The starting design is an 88-residue minibinder that lays two helices against a mostly helical face of its target, a bacterial DUF3791 domain-containing protein.

Target: MQQEATHIFRAIDDKLMEFVVFAIESAAQKTGIPAPVLYNRLEKVDLITRYLIEGYDMLHTQSREYIADTLIEALDNWERYYKEKEKQS

Starting binder: SVTMRDLARVWLSAHDEPEVKLRARAARGENIDEHLPVVLFRRFVRRVRSAEAARGPLTLADARRIGEESAREEARRYGLEGEPLAAQ

Folding the sequences together gives this model.
Amino acid sequence: MQQEATHIFRAIDDKLMEFVVFAIESAAQKTGIPAPVLYNRLEKVDLITRYLIEGYDMLHTQSREYIADTLIEALDNWERYYKEKEKQS
Amino acid sequence: SVTMRDLARVWLSAHDEPEVKLRARAARGENIDEHLPVVLFRRFVRRVRSAEAARGPLTLADARRIGEESAREEARRYGLEGEPLAAQ
């Protein structure tokens, strides 16, 4: 039971992390932004967890272009939101 | 032991020299498989898991070192040694 549950957990986590790599590298290739730069920007606004991981069930069935486009759009939107929020102190 | 999330972070946070060079080749019109980033990542993970099997649990620093070695191995595999980085 414990051993089987751990094995299933690892398999799911592996797929999620492979998807994260695929999505970020696809966006990097499309925009010309280096993958490490994109990763750091996405982490700063928590989009890896809140978008890629939590959205996996829907996103992983979509095209590479859709995934890349919507990831960049989400990144731009959240960065703009936090930039405006910092100005309102 | 090093988790898959740790390995993804290590791989994506490093300057992925083979991936940068492969993207430069694609920009010059060479055909690059869209799944190559996942293939490269899987090979990196396999190298980490093999080292764990041989030596026992690894630290994050060990995983980073393996990641750098993996990137150099991929550069050799795809004939990228000595190519200038794109957009330098």

On the binder's first helix, M4, R5 and A8 gather around target M17, L12 rests against target V21, I24, E25 and Y39, and R23 pairs with target E25. On the second, V38, F41 and R42 cover target E18 and its neighbours. All structures and binding effects here are computed, and would need experiments to confirm them. Each round makes swaps in the current lead, the best binder so far.

Q: How would binding shift if the binder took on S13Q?

A: It would probably strengthen. Serine only grazes target P36 and Y39, whereas the longer glutamine lies against Y39 and hydrogen-bonds to target N40. This variant becomes the current lead.

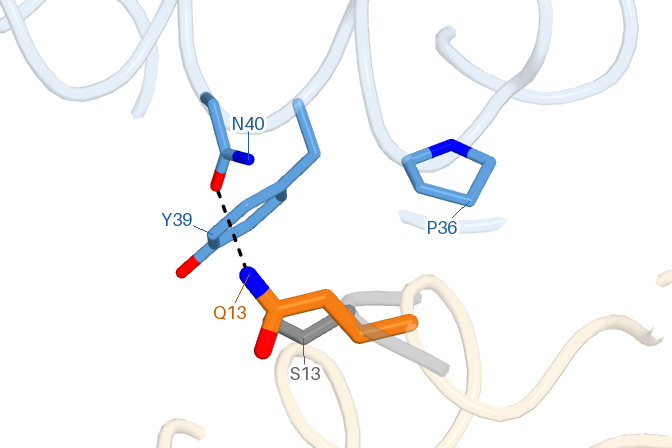
S13Q near target P36, Y39 and N40, with the old side chain gray, the new one orange and target residues blue. The close-ups each come from a single predicted structure, whose polar contacts are dashed; a bond that most other predictions lack is treated as absent in the text.

Q: Is predicted binding lost with W11E/L12R?

A: Yes, it declines sharply, and no reliable pose emerges. Binder W11 only brushes the target, while L12 occupies a largely nonpolar patch. A charge there is plausibly costly, though the swaps are not tested separately.

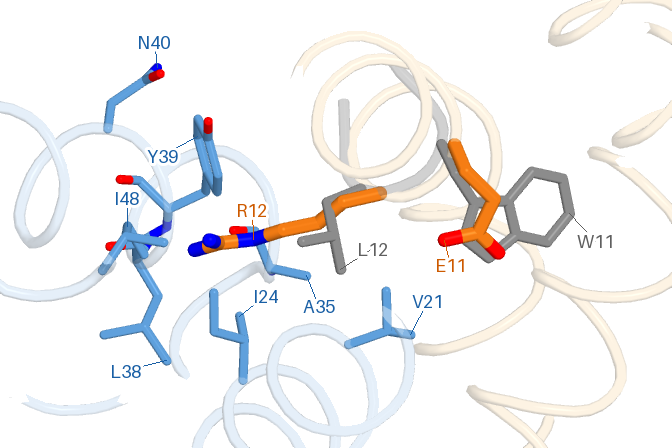
W11E/L12R laid onto the earlier pose, near target V21, I24 and Y39.

Q: Any binding benefit from K21V/E34D/V38N?

A: None. It is a large predicted liability, leaving the binder's placement uncertain. In the lead, K21 has no steady partner, loop residue E34 touches target R64, and V38 meets target E18 and F22. Polar asparagine may suit that aromatic neighbour poorly.

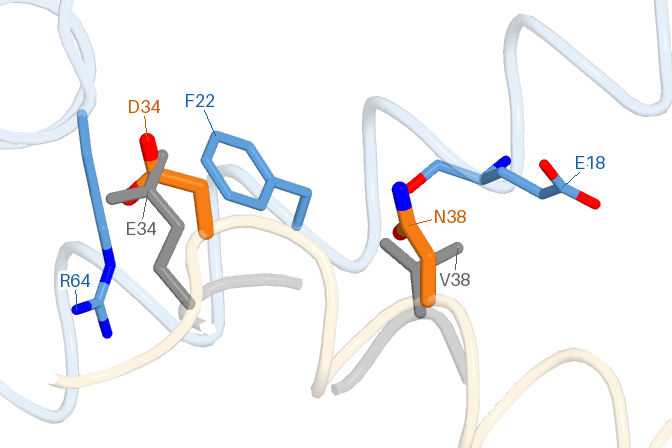
E34D and V38N with target E18, F22 and R64.

Q: What would M4Y do to binding?

A: It would likely weaken it greatly. The flexible methionine fits against target D13, D14 and M17. A rigid, bulky ring may not, although there is no dependable pose to check.

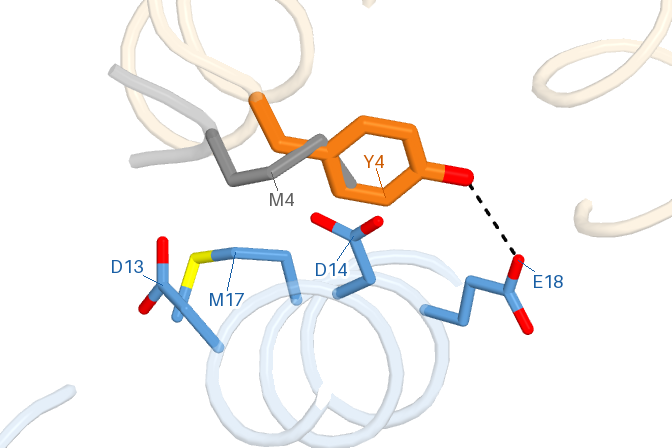
M4Y with target D13, D14, M17 and E18.

Q: Is binding lost with K21V alone?

A: No, it is predicted to be preserved. Neither side chain keeps a target contact from this first-helix position, and the lead stays. The earlier triple's loss therefore probably comes from E34D, V38N or both.

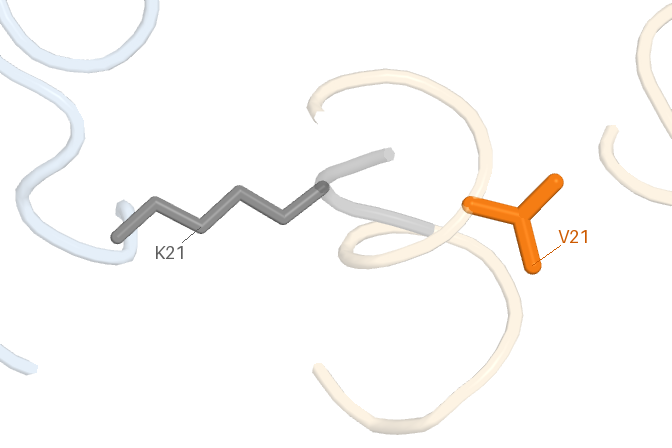
K21V, with the old binder laid onto the new pose and no target residue close enough to draw.

Q: Does R5V/E17Q/K21R bring any benefit?

A: No, it is a computed liability, with no trustworthy pose. In the current lead, R5 touches target M17, forms a salt bridge with E43 and hydrogen-bonds to T49, while binder E17 rests on target P34. Valine cannot make those polar links, a plausible but unisolated cause.

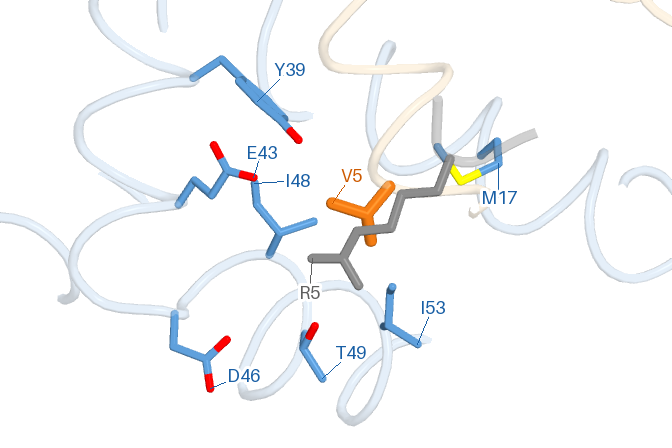
R5V with target M17, E43 and T49.

Q: How would binding respond to R5H/K21L?

A: It would likely weaken, and the pose is unresolved. Histidine is shorter than arginine and mostly neutral, so it probably cannot replace the bridge to target E43. Binder K21 has no steady contact to lose.

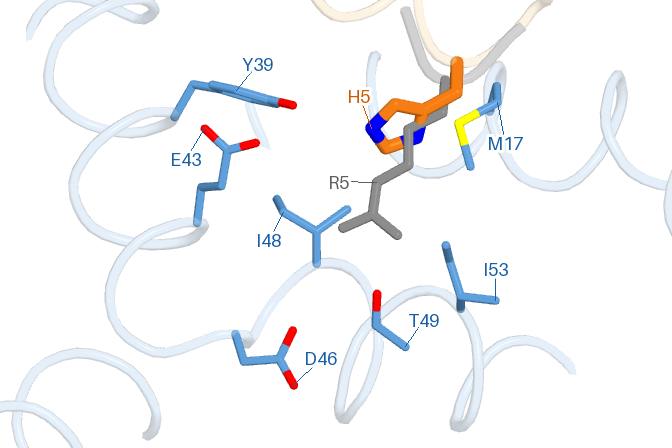
R5H with target M17, E43 and T49.

Q: Does R49K cost any binding?

A: No, predicted binding holds about level. This second-helix arginine sits near the like-charged target R10, while lysine, in a shifted pose, just grazes target D14. The positive charge is retained, and the lead is unchanged.

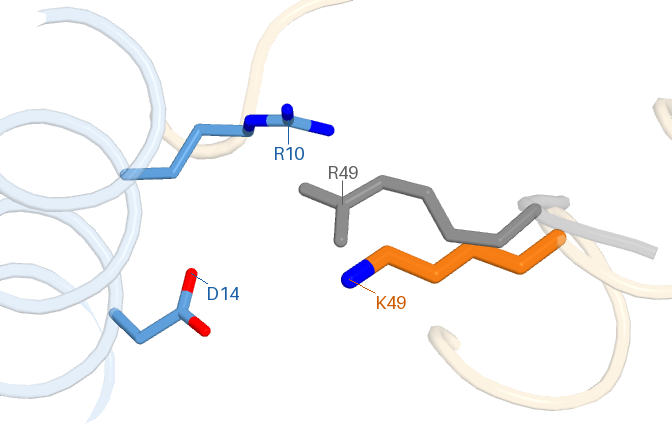
R49K with target R10 and D14.

Q: Any gain from R9M?

A: No benefit and no harm are predicted, so the lead stays. Both side chains lie against target Y39, suggesting that this contact needs no positive charge.

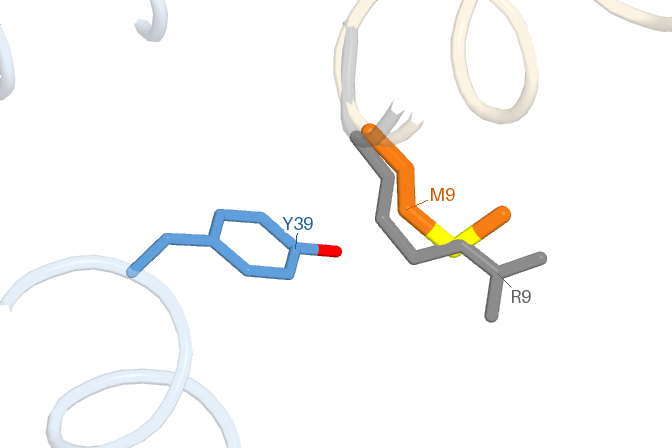
R9M with target Y39.

Q: Where would A8G/E17N take binding?

A: Probably far lower, with no convincing pose. Glycine removes the methyl group that meets target M17 and may loosen the first helix, while asparagine may fall short of target P34. Either could contribute.

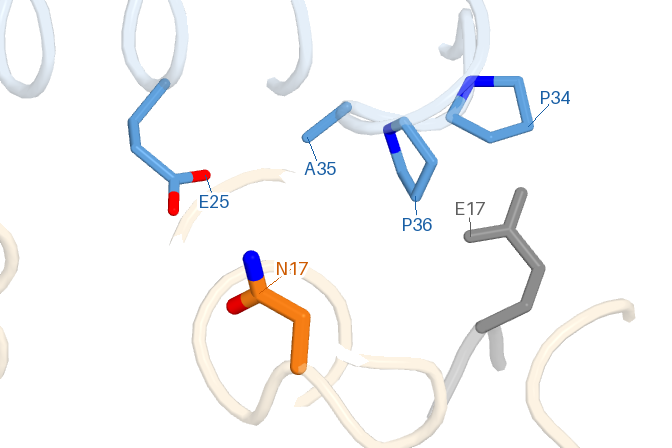
E17N laid onto the earlier pose, near target P34, A35 and P36.

Q: Is binding lost with R5L/K21R?

A: Yes, modelled binding declines. Leucine still touches target M17, but the links to target E43 and T49 vanish, and binder position 21 remains unengaged. The pose shifts and binder R9 takes up a bridge to E43, apparently without making up the loss.

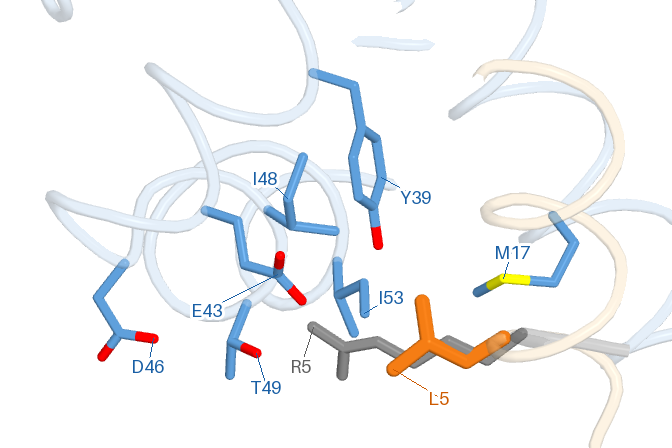
R5L with target M17, E43 and T49.

Q: Any benefit from R9L/E17V?

A: None. It is a predicted liability without a settled pose. The original residues touch target Y39 and P34, respectively. Methionine is tolerated at binder position 9, so suspicion leans toward E17V, though branched leucine could also fit badly.

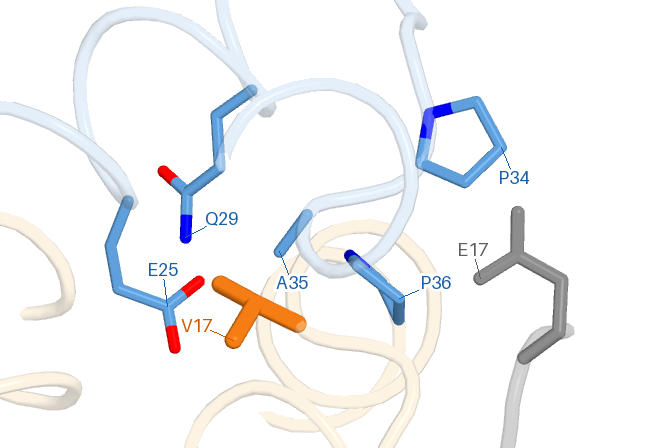
E17V laid onto the earlier pose, near target P34, A35 and P36.

Q: How would binding shift with R5N/R9E/E17Q?

A: It would likely weaken, and the binder cannot be placed reliably. Two positive charges disappear and a negative one arrives near target E43, which may be unfavorable. The share owed to E17Q is unknown.

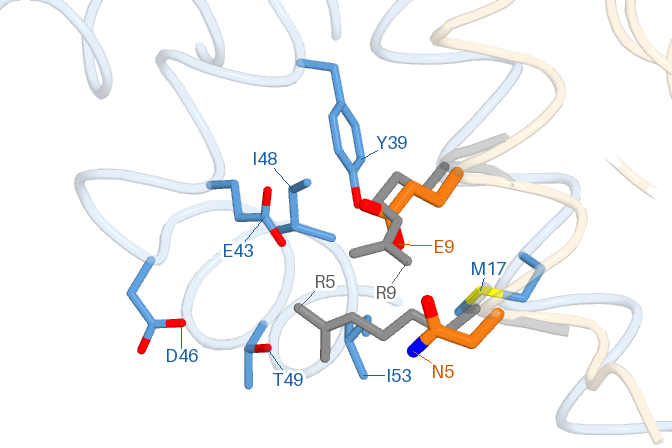
R5N and R9E with target Y39, E43 and T49.

Q: Does binding suffer with A24G?

A: No, it is expected to stay about the same, and the lead stands. Neither residue holds a target contact from this first-helix site. The pose shifts, perhaps with offsetting effects: binder E30 pairs with target R64 and binder I32 meets target F19 and F22, while binder V38 leaves target E18.

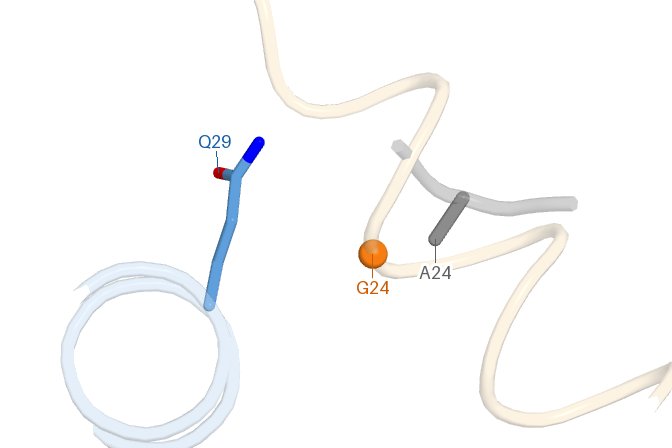
A24G with target Q29.

Q: Is there anything to gain from L12V/F41I?

A: No, a loss is predicted, and the pose is uncertain. Binder L12 and F41 approach target V21 from different helices. Smaller, beta-branched replacements may underfill this patch and suit the helices less well.

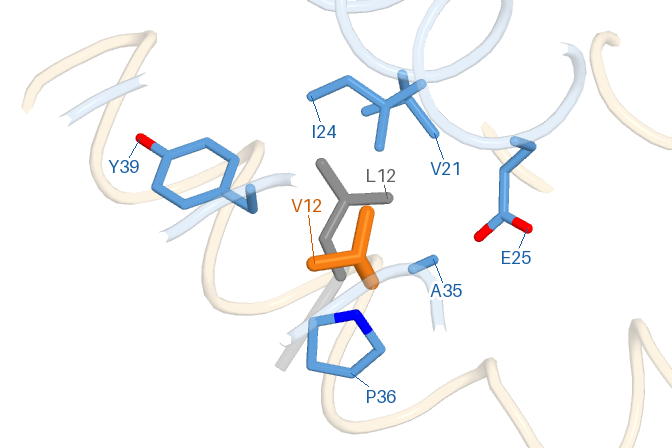
L12V with target V21, I24, E25 and Y39.

Q: How would binding change with R9S/W11Y?

A: It would probably strengthen greatly. Serine keeps the contact with target Y39, and tyrosine settles against target V21, which tryptophan only brushed. Binder Q13 and D16 now meet target P36. However, binder L12 leaves V21, Q13 loses its hydrogen bond and binder E19 nears the like-charged target E25, so the contacts explain the gain only partly. Both swaps enter the current lead.

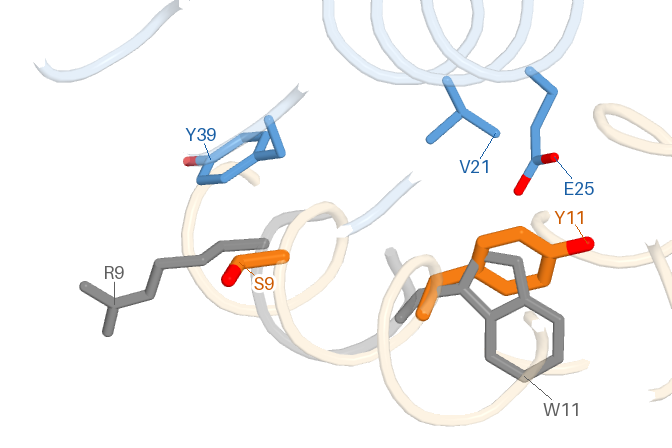
R9S/W11Y with target V21, E25 and Y39.

Q: Is binding lost with R5L/L12M/Q13M?

A: Yes, computed binding falls steeply. Binder L5 touches target M17 and Y39 but gives up E43, I48 and T49. Binder M12 trades target E25 for V21, A35 and P36, binder M13 scarcely reaches P36, and binder R42 no longer rests against target E18. Wider nonpolar contact seems not to cover these losses.

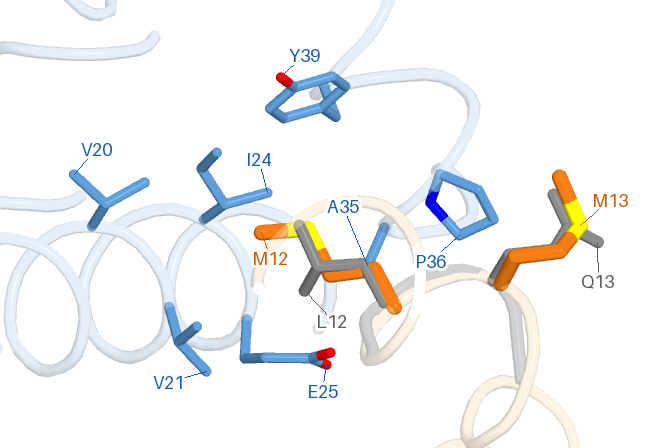
L12M and Q13M with target V21, I24, P36 and Y39.

Q: Any binding benefit from S9R/E19H/S50E?

A: Yes, a predicted benefit, and all three are kept. Histidine replaces a negative charge beside target E25 with a hydrogen bond to it, the likeliest explanation, though not isolated. Binder R23 adds a backbone hydrogen bond with target Q29. Binder position 9 still touches target Y39, and position 50 has no steady partner either way.

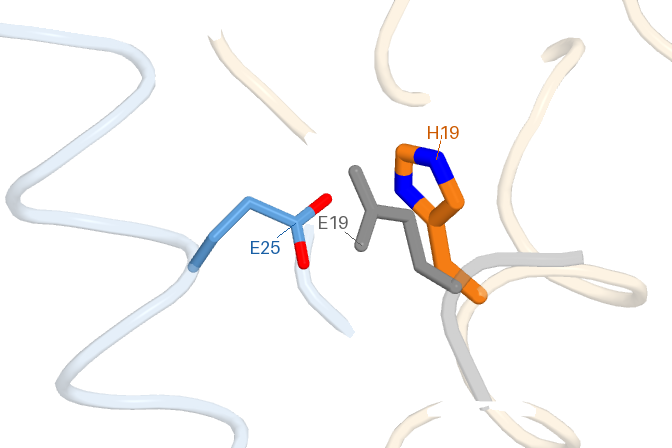
E19H with target E25.

This last variant, W11Y/S13Q/E19H/S50E relative to the start, ranks best overall. Its predicted binding is far better than the start's, and its interface is modelled with confidence.

Final binder: SVTMRDLARVYLQAHDEPHVKLRARAARGENIDEHLPVVLFRRFVRRVREAEAARGPLTLADARRIGEESAREEARRYGLEGEPLAAQ

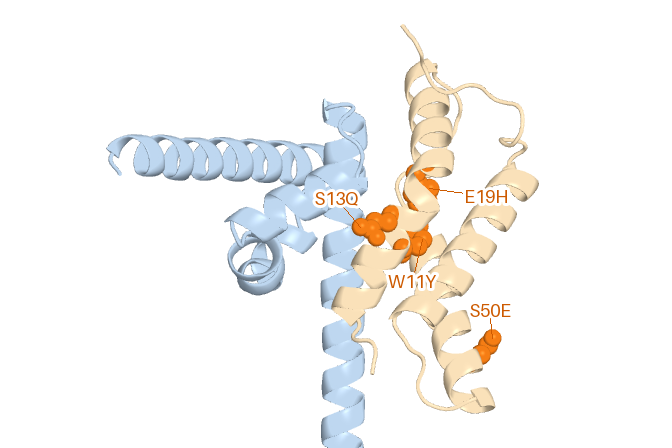
The final complex, with the target pale blue, the binder pale orange and side chains that differ from the start as orange spheres.

What does this target want from a binder? The predictions favor nonpolar cover for target M17, V21, F22, I24 and Y39, supplied by flexible M4, aliphatic L12 and V38, and aromatic Y11 and F41. Around that cover, they favor partners for the target's acids: binder R5 for E43, R42 for E18, R49 for D14, and R23 with H19 for E25. Glutamine is preferred to serine at binder position 13, though its contacts do not persist. Binder positions 9, 21 and 24 allow some variation, and 49 accepts lysine.

The predictions argue against replacing binder R5, since every variant lacking it fares worse, and against tyrosine at position 4. With less certainty, because the swaps come in groups, they also discourage replacing binder A8 or E17, shrinking L12 and F41, and bringing charged or small polar side chains into the nonpolar centre.